Q: The target is bacterial glycinamide ribonucleotide synthetase: MKFKDNYCVGVVMASGGYPGRYEKGLPVEGLMKAQTEGRLVFHAGTETKDGKVVTSGGRVLTVCALADNLQDAIASAYEGVEKISFDNAHFRKDIAARASRRKFKLSRQV

The starting nanobody, numbered sequentially along its chain, is: QVQLQESGGGLVQPGGSLRLSCAASGTLSKIKAVGWYRQAPGKERELVASIFSSGLLLYAESVEGRFTISRDNVKNTLYLQMNSLKPEDTAMYYCRDNKYKSWGQGTQVTVSS

Predicted structure:
Amino acid sequence: MKFKDNYCVGVVMASGGYPGRYEKGLPVEGLMKAQTEGRLVFHAGTETKDGKVVTSGGRVLTVCALADNLQDAIASAYEGVEKISFDNAHFRKDIAARASRRKFKLSRQV
Amino acid sequence: QVQLQESGGGLVQPGGSLRLSCAASGTLSKIKAVGWYRQAPGKERELVASIFSSGLLLYAESVEGRFTISRDNVKNTLYLQMNSLKPEDTAMYYCRDNKYKSWGQGTQVTVSS
């Protein structure tokens, strides 16, 4: 059996003010909507409180998207980020991508 | 659906510059990602640069600092400014939209002394 190569793109969402002072315990909405179309959400600074997901750290979560085309994987990842909300959410506009089918590196403008 | 037409290719010496254009029949600003790819003979088509509706710009490592992608929403046209061209940049260049997965017919860039 042969493993297929895929592009995997992750976008980190962080609490407003991080790495300085930031508020915790903020409700996180849209996680189920974001985890469609081949996207995954990896939690870091979240916890469950009263059956709801709330923020608990500076780096809150990472939205990851897989696709056979890098451009599509990046677009899907940011689409997933758009579906997630919590007060003062920030996300990095630079991204890390892992080429699984062909090797090349992303360049970004700041 | 969108139709894409590339232009601006040609023969240029190493170190030279070209500007590629991709005219679109549909509204590019409604498409989350549009970009440039290239394909050299015997090689797979590879992503060169992409511009996203979020404002993100992405470049292949091999062209970062030399190529600049831009979009003119009034003219509905995607551009690739290519500076400091090298023989390794010789390829057919295509534009692509991520929504309809449309490709243009390509424009040839040849960098040769």

A: All structures and binding outcomes here are computed, not measured.

Q: What does K32R/L58Y do to the starting design, the initial reference?

A: It is predicted to be very damaging. In the reference, Lys32 in CDR1 forms a salt bridge with target Glu82, and Leu58 in CDR2 rests against target Ile74 and Leu106. The mutant has no reliable pose, so neither substitution can be singled out.

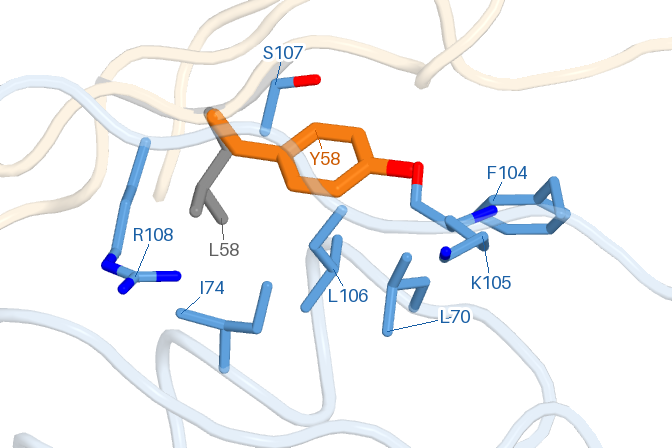
L58Y, laid onto the earlier design's pose near target Leu70, Ile74 and Leu106, with the old side chain gray, the new one orange and target residues blue. Only one of the repeated predictions is pictured each time, with dashes for its possible hydrogen bonds; the text follows the consensus of the predictions, so the two can differ.

Q: How about L58S/Y59L in CDR2?

A: The pair is predicted to be tolerated, but is not kept. The small serine only grazes target Ile74 and Leu106, while Leu59 gains a backbone hydrogen bond with target Lys105, perhaps offsetting the lost packing. Binder Lys32 switches from target Glu82 to Glu79.

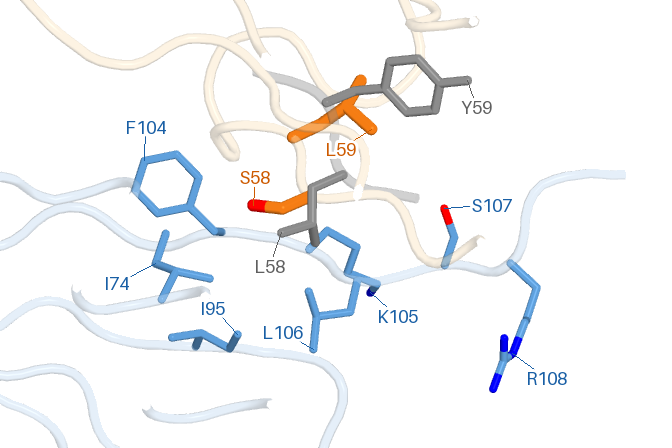
L58S/Y59L beside target Ile74, Lys105 and Leu106.

Q: And S54Q/N98H?

A: It scores level with the reference, which stays. Gln54 in CDR2 reaches target Tyr78, where serine had no lasting contact. His98 in CDR3 keeps asparagine's contact with target Gln71, adding Ala75 and a hydrogen bond to Glu79. However, binder Leu56 leaves Tyr78 and Leu58 leaves Ile74, so gains and losses may cancel.

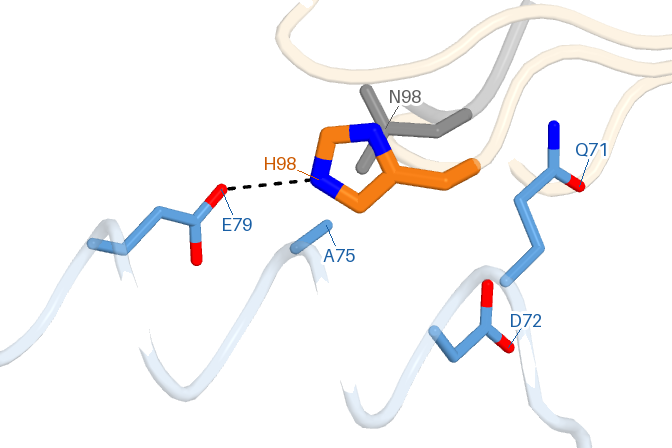
N98H with target Gln71, Ala75 and Glu79.

Q: What happens with G35D/L58Y?

A: This is predicted to weaken binding greatly, and no dependable pose emerges. Gly35 in CDR1 lies at the edge of target Gln71, where a charged side chain may not fit. Leu58, which meets target Ile74, changes too, so the cause is uncertain.

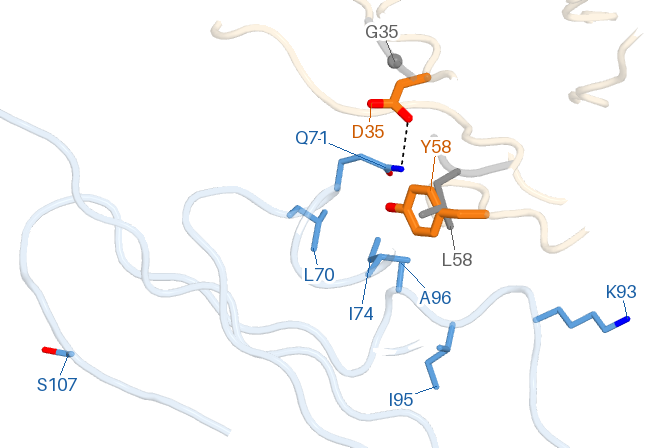
G35D/L58Y near target Leu70, Gln71 and Ile74.

Q: What about L58M/R96Q?

A: The mutant scores far below the reference. Arg96 in CDR3 normally hydrogen-bonds to target Gln71 and pairs with Asp72. Neutral glutamine cannot form that salt bridge, which plausibly matters more than exchanging one hydrophobic residue for another at 58, though the mutant's pose is too uncertain to tell.

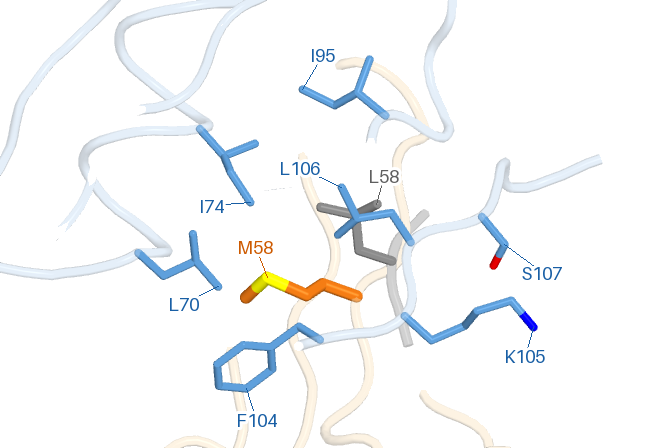
L58M near target Leu70, Ile74 and Leu106.

Q: How does V34R/L58I fare?

A: It is predicted to be highly harmful, with no convincing pose. Val34 in CDR1 only brushes target Gln71, and a long, charged replacement might disturb the nanobody's fold. Isoleucine could also alter Leu58's fit against target Ile74 and Leu106.

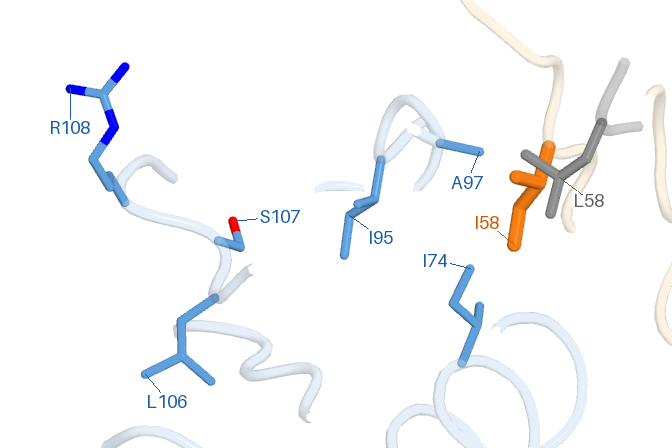
L58I near target Ile74, Ile95 and Leu106.

Q: What comes of L56G/L58Y?

A: These substitutions are predicted to be advantageous, and the mutant becomes the reference. In CDR2, glycine gives up Leu56's packing on target Tyr78 and Lys93, while Tyr58 lies against target Leu70 and Ile74. The pose shifts: framework Tyr37 and Leu47 settle against target Gln71 and binder Ser54 meets Tyr78, though salt bridges to target Glu82 and Arg102 go. L58Y scored poorly in both mutants that retained Leu56, so glycine may allow a pose that accommodates the ring.

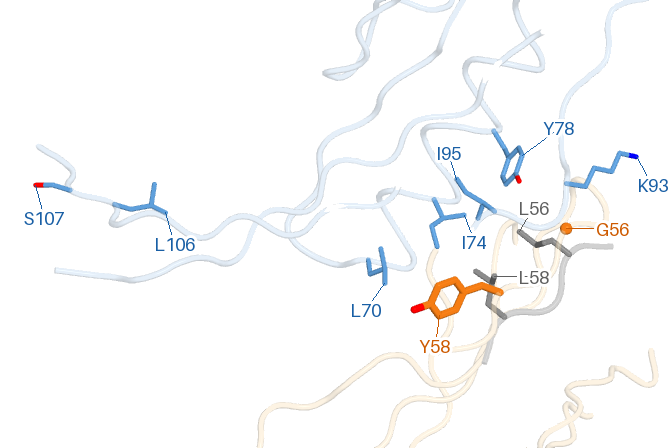
L56G/L58Y with target Leu70, Ile74, Tyr78 and Lys93.

Q: What does K32R/D97E do on that background?

A: It scores above the reference and replaces it. Lys32 pairs with target Glu79 alone, whereas arginine's broad charged group bridges both Glu79 and Glu82. Residue 97 in CDR3 just skims target Gln71 either way. The extra salt bridge is the likelier explanation, although K32R is not isolated and was part of an earlier damaging pair.

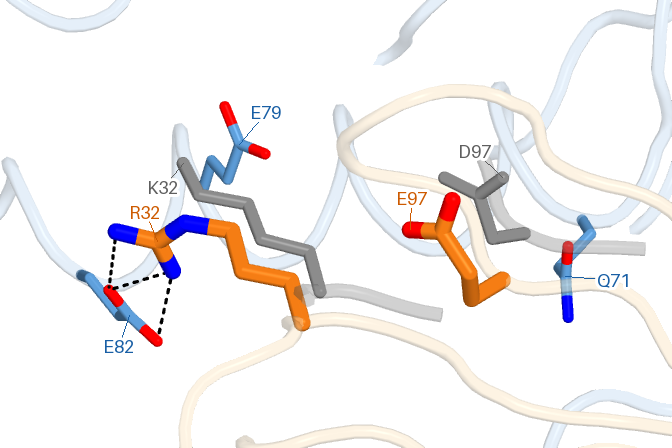
K32R/D97E with target Gln71, Glu79 and Glu82.

Q: And F52W/E97R?

A: The pair is predicted to be severely damaging, leaving no trustworthy pose. Phe52 in CDR2 sits against target Gln71, Ile74 and Ala75, where tryptophan may be too bulky. Reversing the charge at 97, which has little target contact, could instead unsettle CDR3.

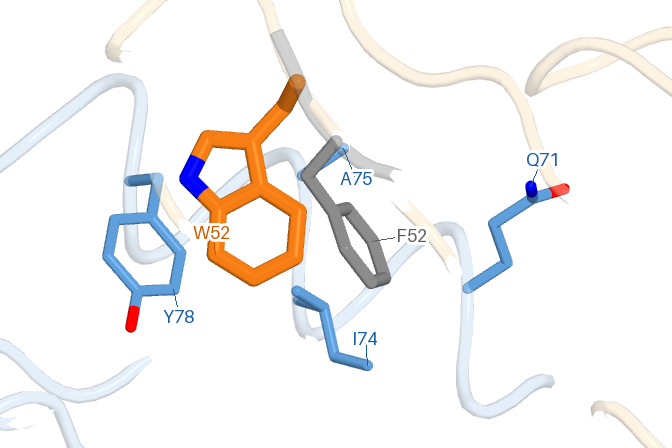
F52W near target Gln71, Ile74 and Ala75.

Q: What is the effect of R96L/N98G?

A: Binding is predicted to weaken sharply. Leucine loses Arg96's hydrogen bonds to target Asn69 and Gln71 and its salt bridge with Asp72. Residue 98 makes only faint contacts before and after. Binder Arg32 abandons target Glu82 and picks up Asp72. Losing Arg96's polar network is the probable cause, though glycine may also loosen the loop.

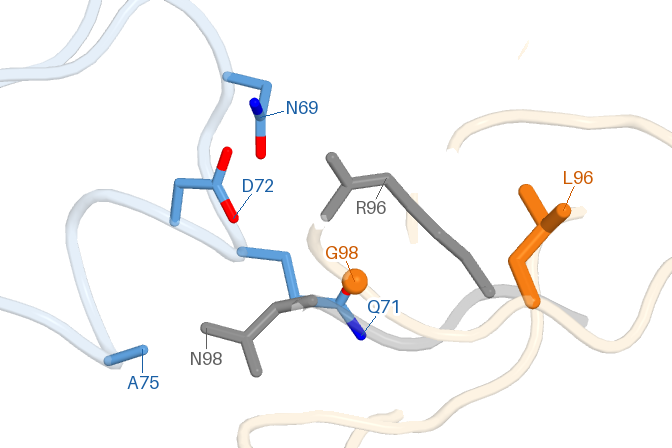
R96L/N98G with target Asn69, Gln71 and Asp72.

Q: How about R32S/E97D?

A: It scores well below the reference, without a reliable pose. Serine is too short and uncharged to replace Arg32's salt bridges with target Glu79 and Glu82. Since Asp97 merely restores the starting residue, suspicion falls mainly on position 32.

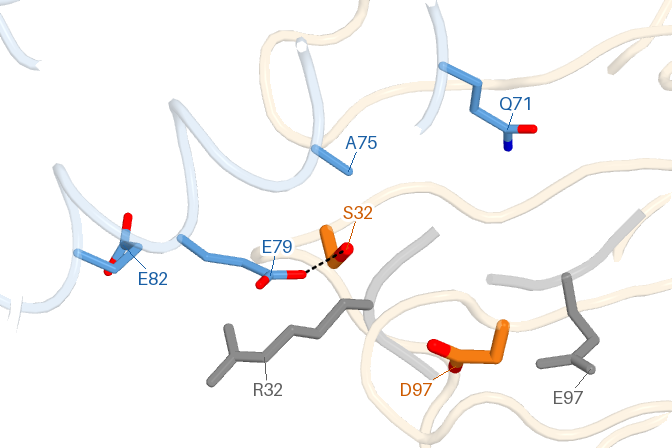
R32S/E97D near target Gln71, Glu79 and Glu82.

Q: What does G56D/Y58H give?

A: It is predicted to be very harmful. Asp56 makes more contacts than glycine, hydrogen-bonding to target Tyr78 and the backbone of Ile95 and Ala96. But the pose moves, and His58 meets target Ala96 and Ser100 instead of Tyr58's hydrophobic partners, Leu70, Ile74, Ile95 and Ala97. New hydrogen bonds apparently do not repay the loss of that packing.

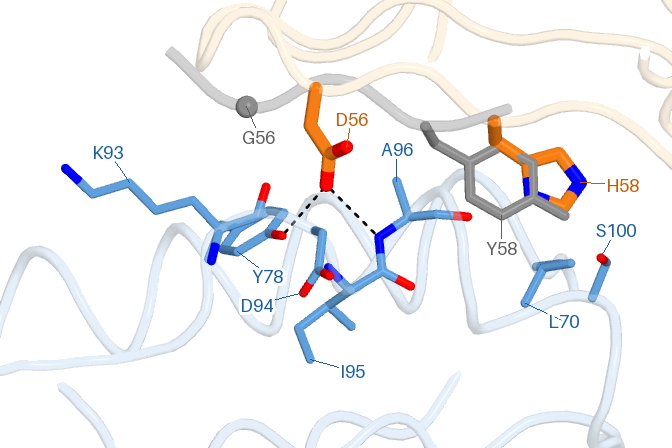
G56D/Y58H with target Leu70, Tyr78, Ile95 and Ala96.

Q: And S53Y/Y58I?

A: This mutant scores below the reference. Ser53 in CDR2 grazes target Glu82, and tyrosine there finds no consistent partner. Ile58 packs only on target Ala96, and binder Leu47 loses target Gln71. Isoleucine is hydrophobic, but seems too short to cover the patch Tyr58 occupies.

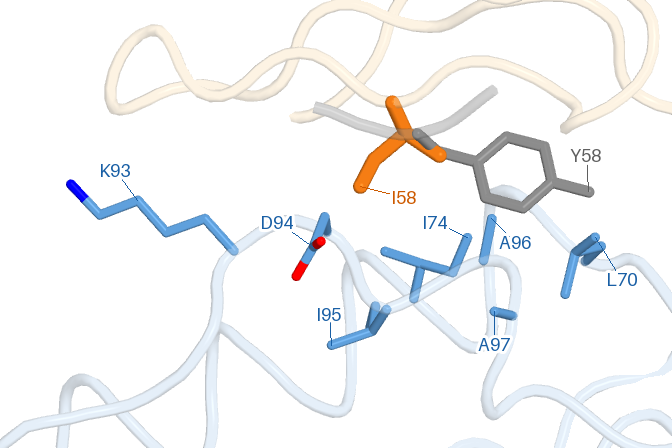
Y58I with target Leu70, Ile74, Ile95 and Ala96.

Q: What happens with Y58R/K101R?

A: A large weakening of binding is predicted, with no credible pose. Lys101 in CDR3 only brushes target Asp72, and arginine preserves its charge. The likelier problem is replacing Tyr58 with a charged residue beside target Leu70, Ile74 and Ile95.

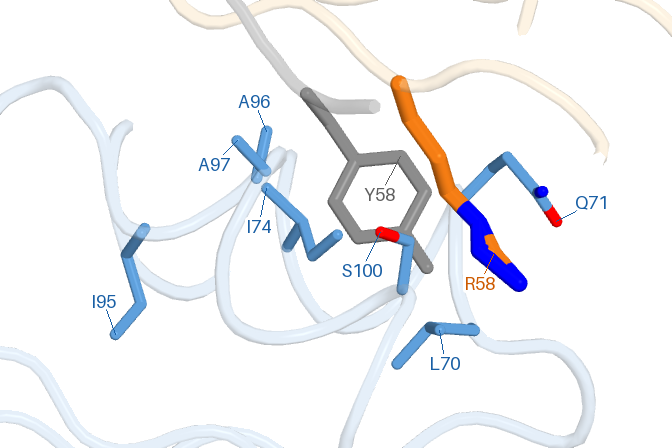
Y58R near target Leu70, Ile74 and Ile95.

Q: How does V34Y/F52G fare?

A: It is predicted to be helpful and becomes the reference. Glycine gives up Phe52's packing on target Gln71, Ile74 and Ala75, while Tyr34, like valine, hardly reaches Gln71. Binder Ser54 gains a hydrogen bond to target Glu82, and binder Tyr37 bonds to Gln71's side chain instead of its backbone, though Ala33 and Ser50 lose their Gln71 contacts. Removing the ring may let CDR2 settle differently, but the contacts do not clearly explain the gain or separate the substitutions.

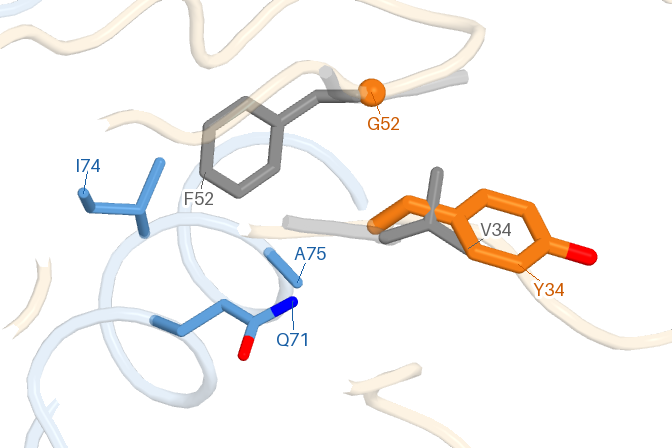
V34Y/F52G with target Gln71, Ile74 and Ala75.

Q: What about G55D/L57Q in CDR2?

A: It is predicted to be strongly damaging. Gln57 keeps Leu57's backbone hydrogen bonds with target Lys93 and Ile95 but loses its packing on Asp94, and Asp55, like glycine, makes little contact. Binder Gly56 loses its backbone bond to Lys93, Tyr58 leaves Ile95, and framework Glu64 loses its salt bridge with target Arg108. Either substitution might distort the loop.

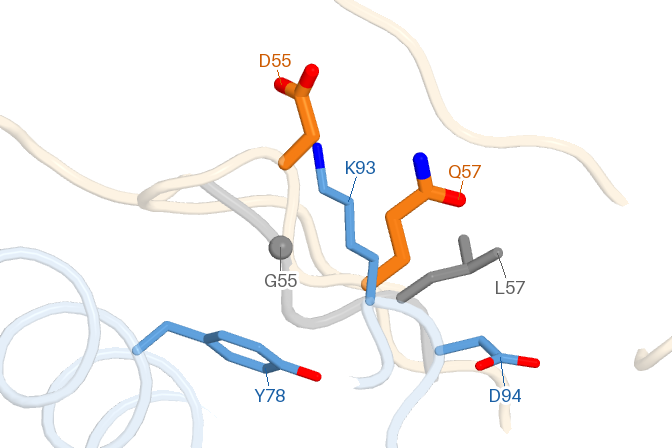
G55D/L57Q with target Tyr78, Lys93 and Asp94.

Q: Which design is best overall?

A: The one carrying K32R/V34Y/F52G/L56G/L58Y/D97E, which scores far above the start and has a confidently predicted interface.

Its sequence is: QVQLQESGGGLVQPGGSLRLSCAASGTLSKIRAYGWYRQAPGKERELVASIGSSGGLYYAESVEGRFTISRDNVKNTLYLQMNSLKPEDTAMYYCRENKYKSWGQGTQVTVSS

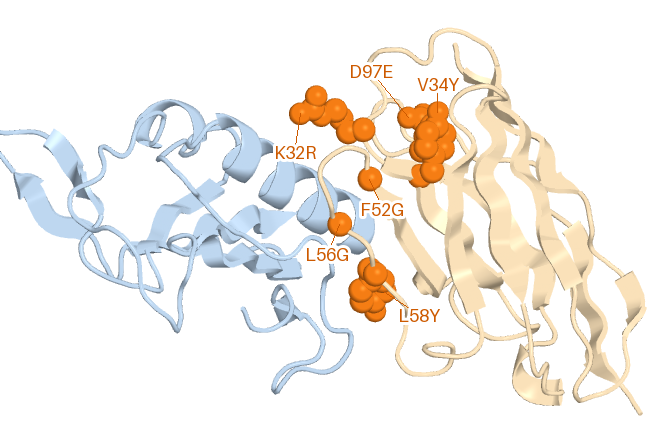
The whole final complex, with the target pale blue, the binder pale orange and side chains that differ from the start as orange spheres.

Q: What does this target want from a binder?

A: The predictions favor polar partners along the target helix. Binder Arg96 engages Gln71 and Asp72, and both mutants replacing it score far lower. Position 32 favors a long positive side chain near target Glu79 and Glu82, with binder Ser54 also bonding to Glu82. Framework Tyr37 hydrogen-bonds to target Asn69 and Gln71, while Leu47 covers Leu70 and Gln71.

Beside the helix, they favor tyrosine at binder position 58, against target Leu70, Ile74, Ile95 and Ala97, when accompanied by Gly56. Binder Gly56 and Leu57 pair with the backbone of the target's Lys93 to Ile95 loop, and Glu64 reaches target Arg108. Glycine at 52 is favored together with Tyr34.

They disfavor removing the positive charge at 32 or 96, tryptophan at 52, aspartate at 55 or 56, and replacing Tyr58 in this pose with a shorter or charged residue. Because every mutant changes two positions, these preferences remain inferences that depend on the surrounding residues.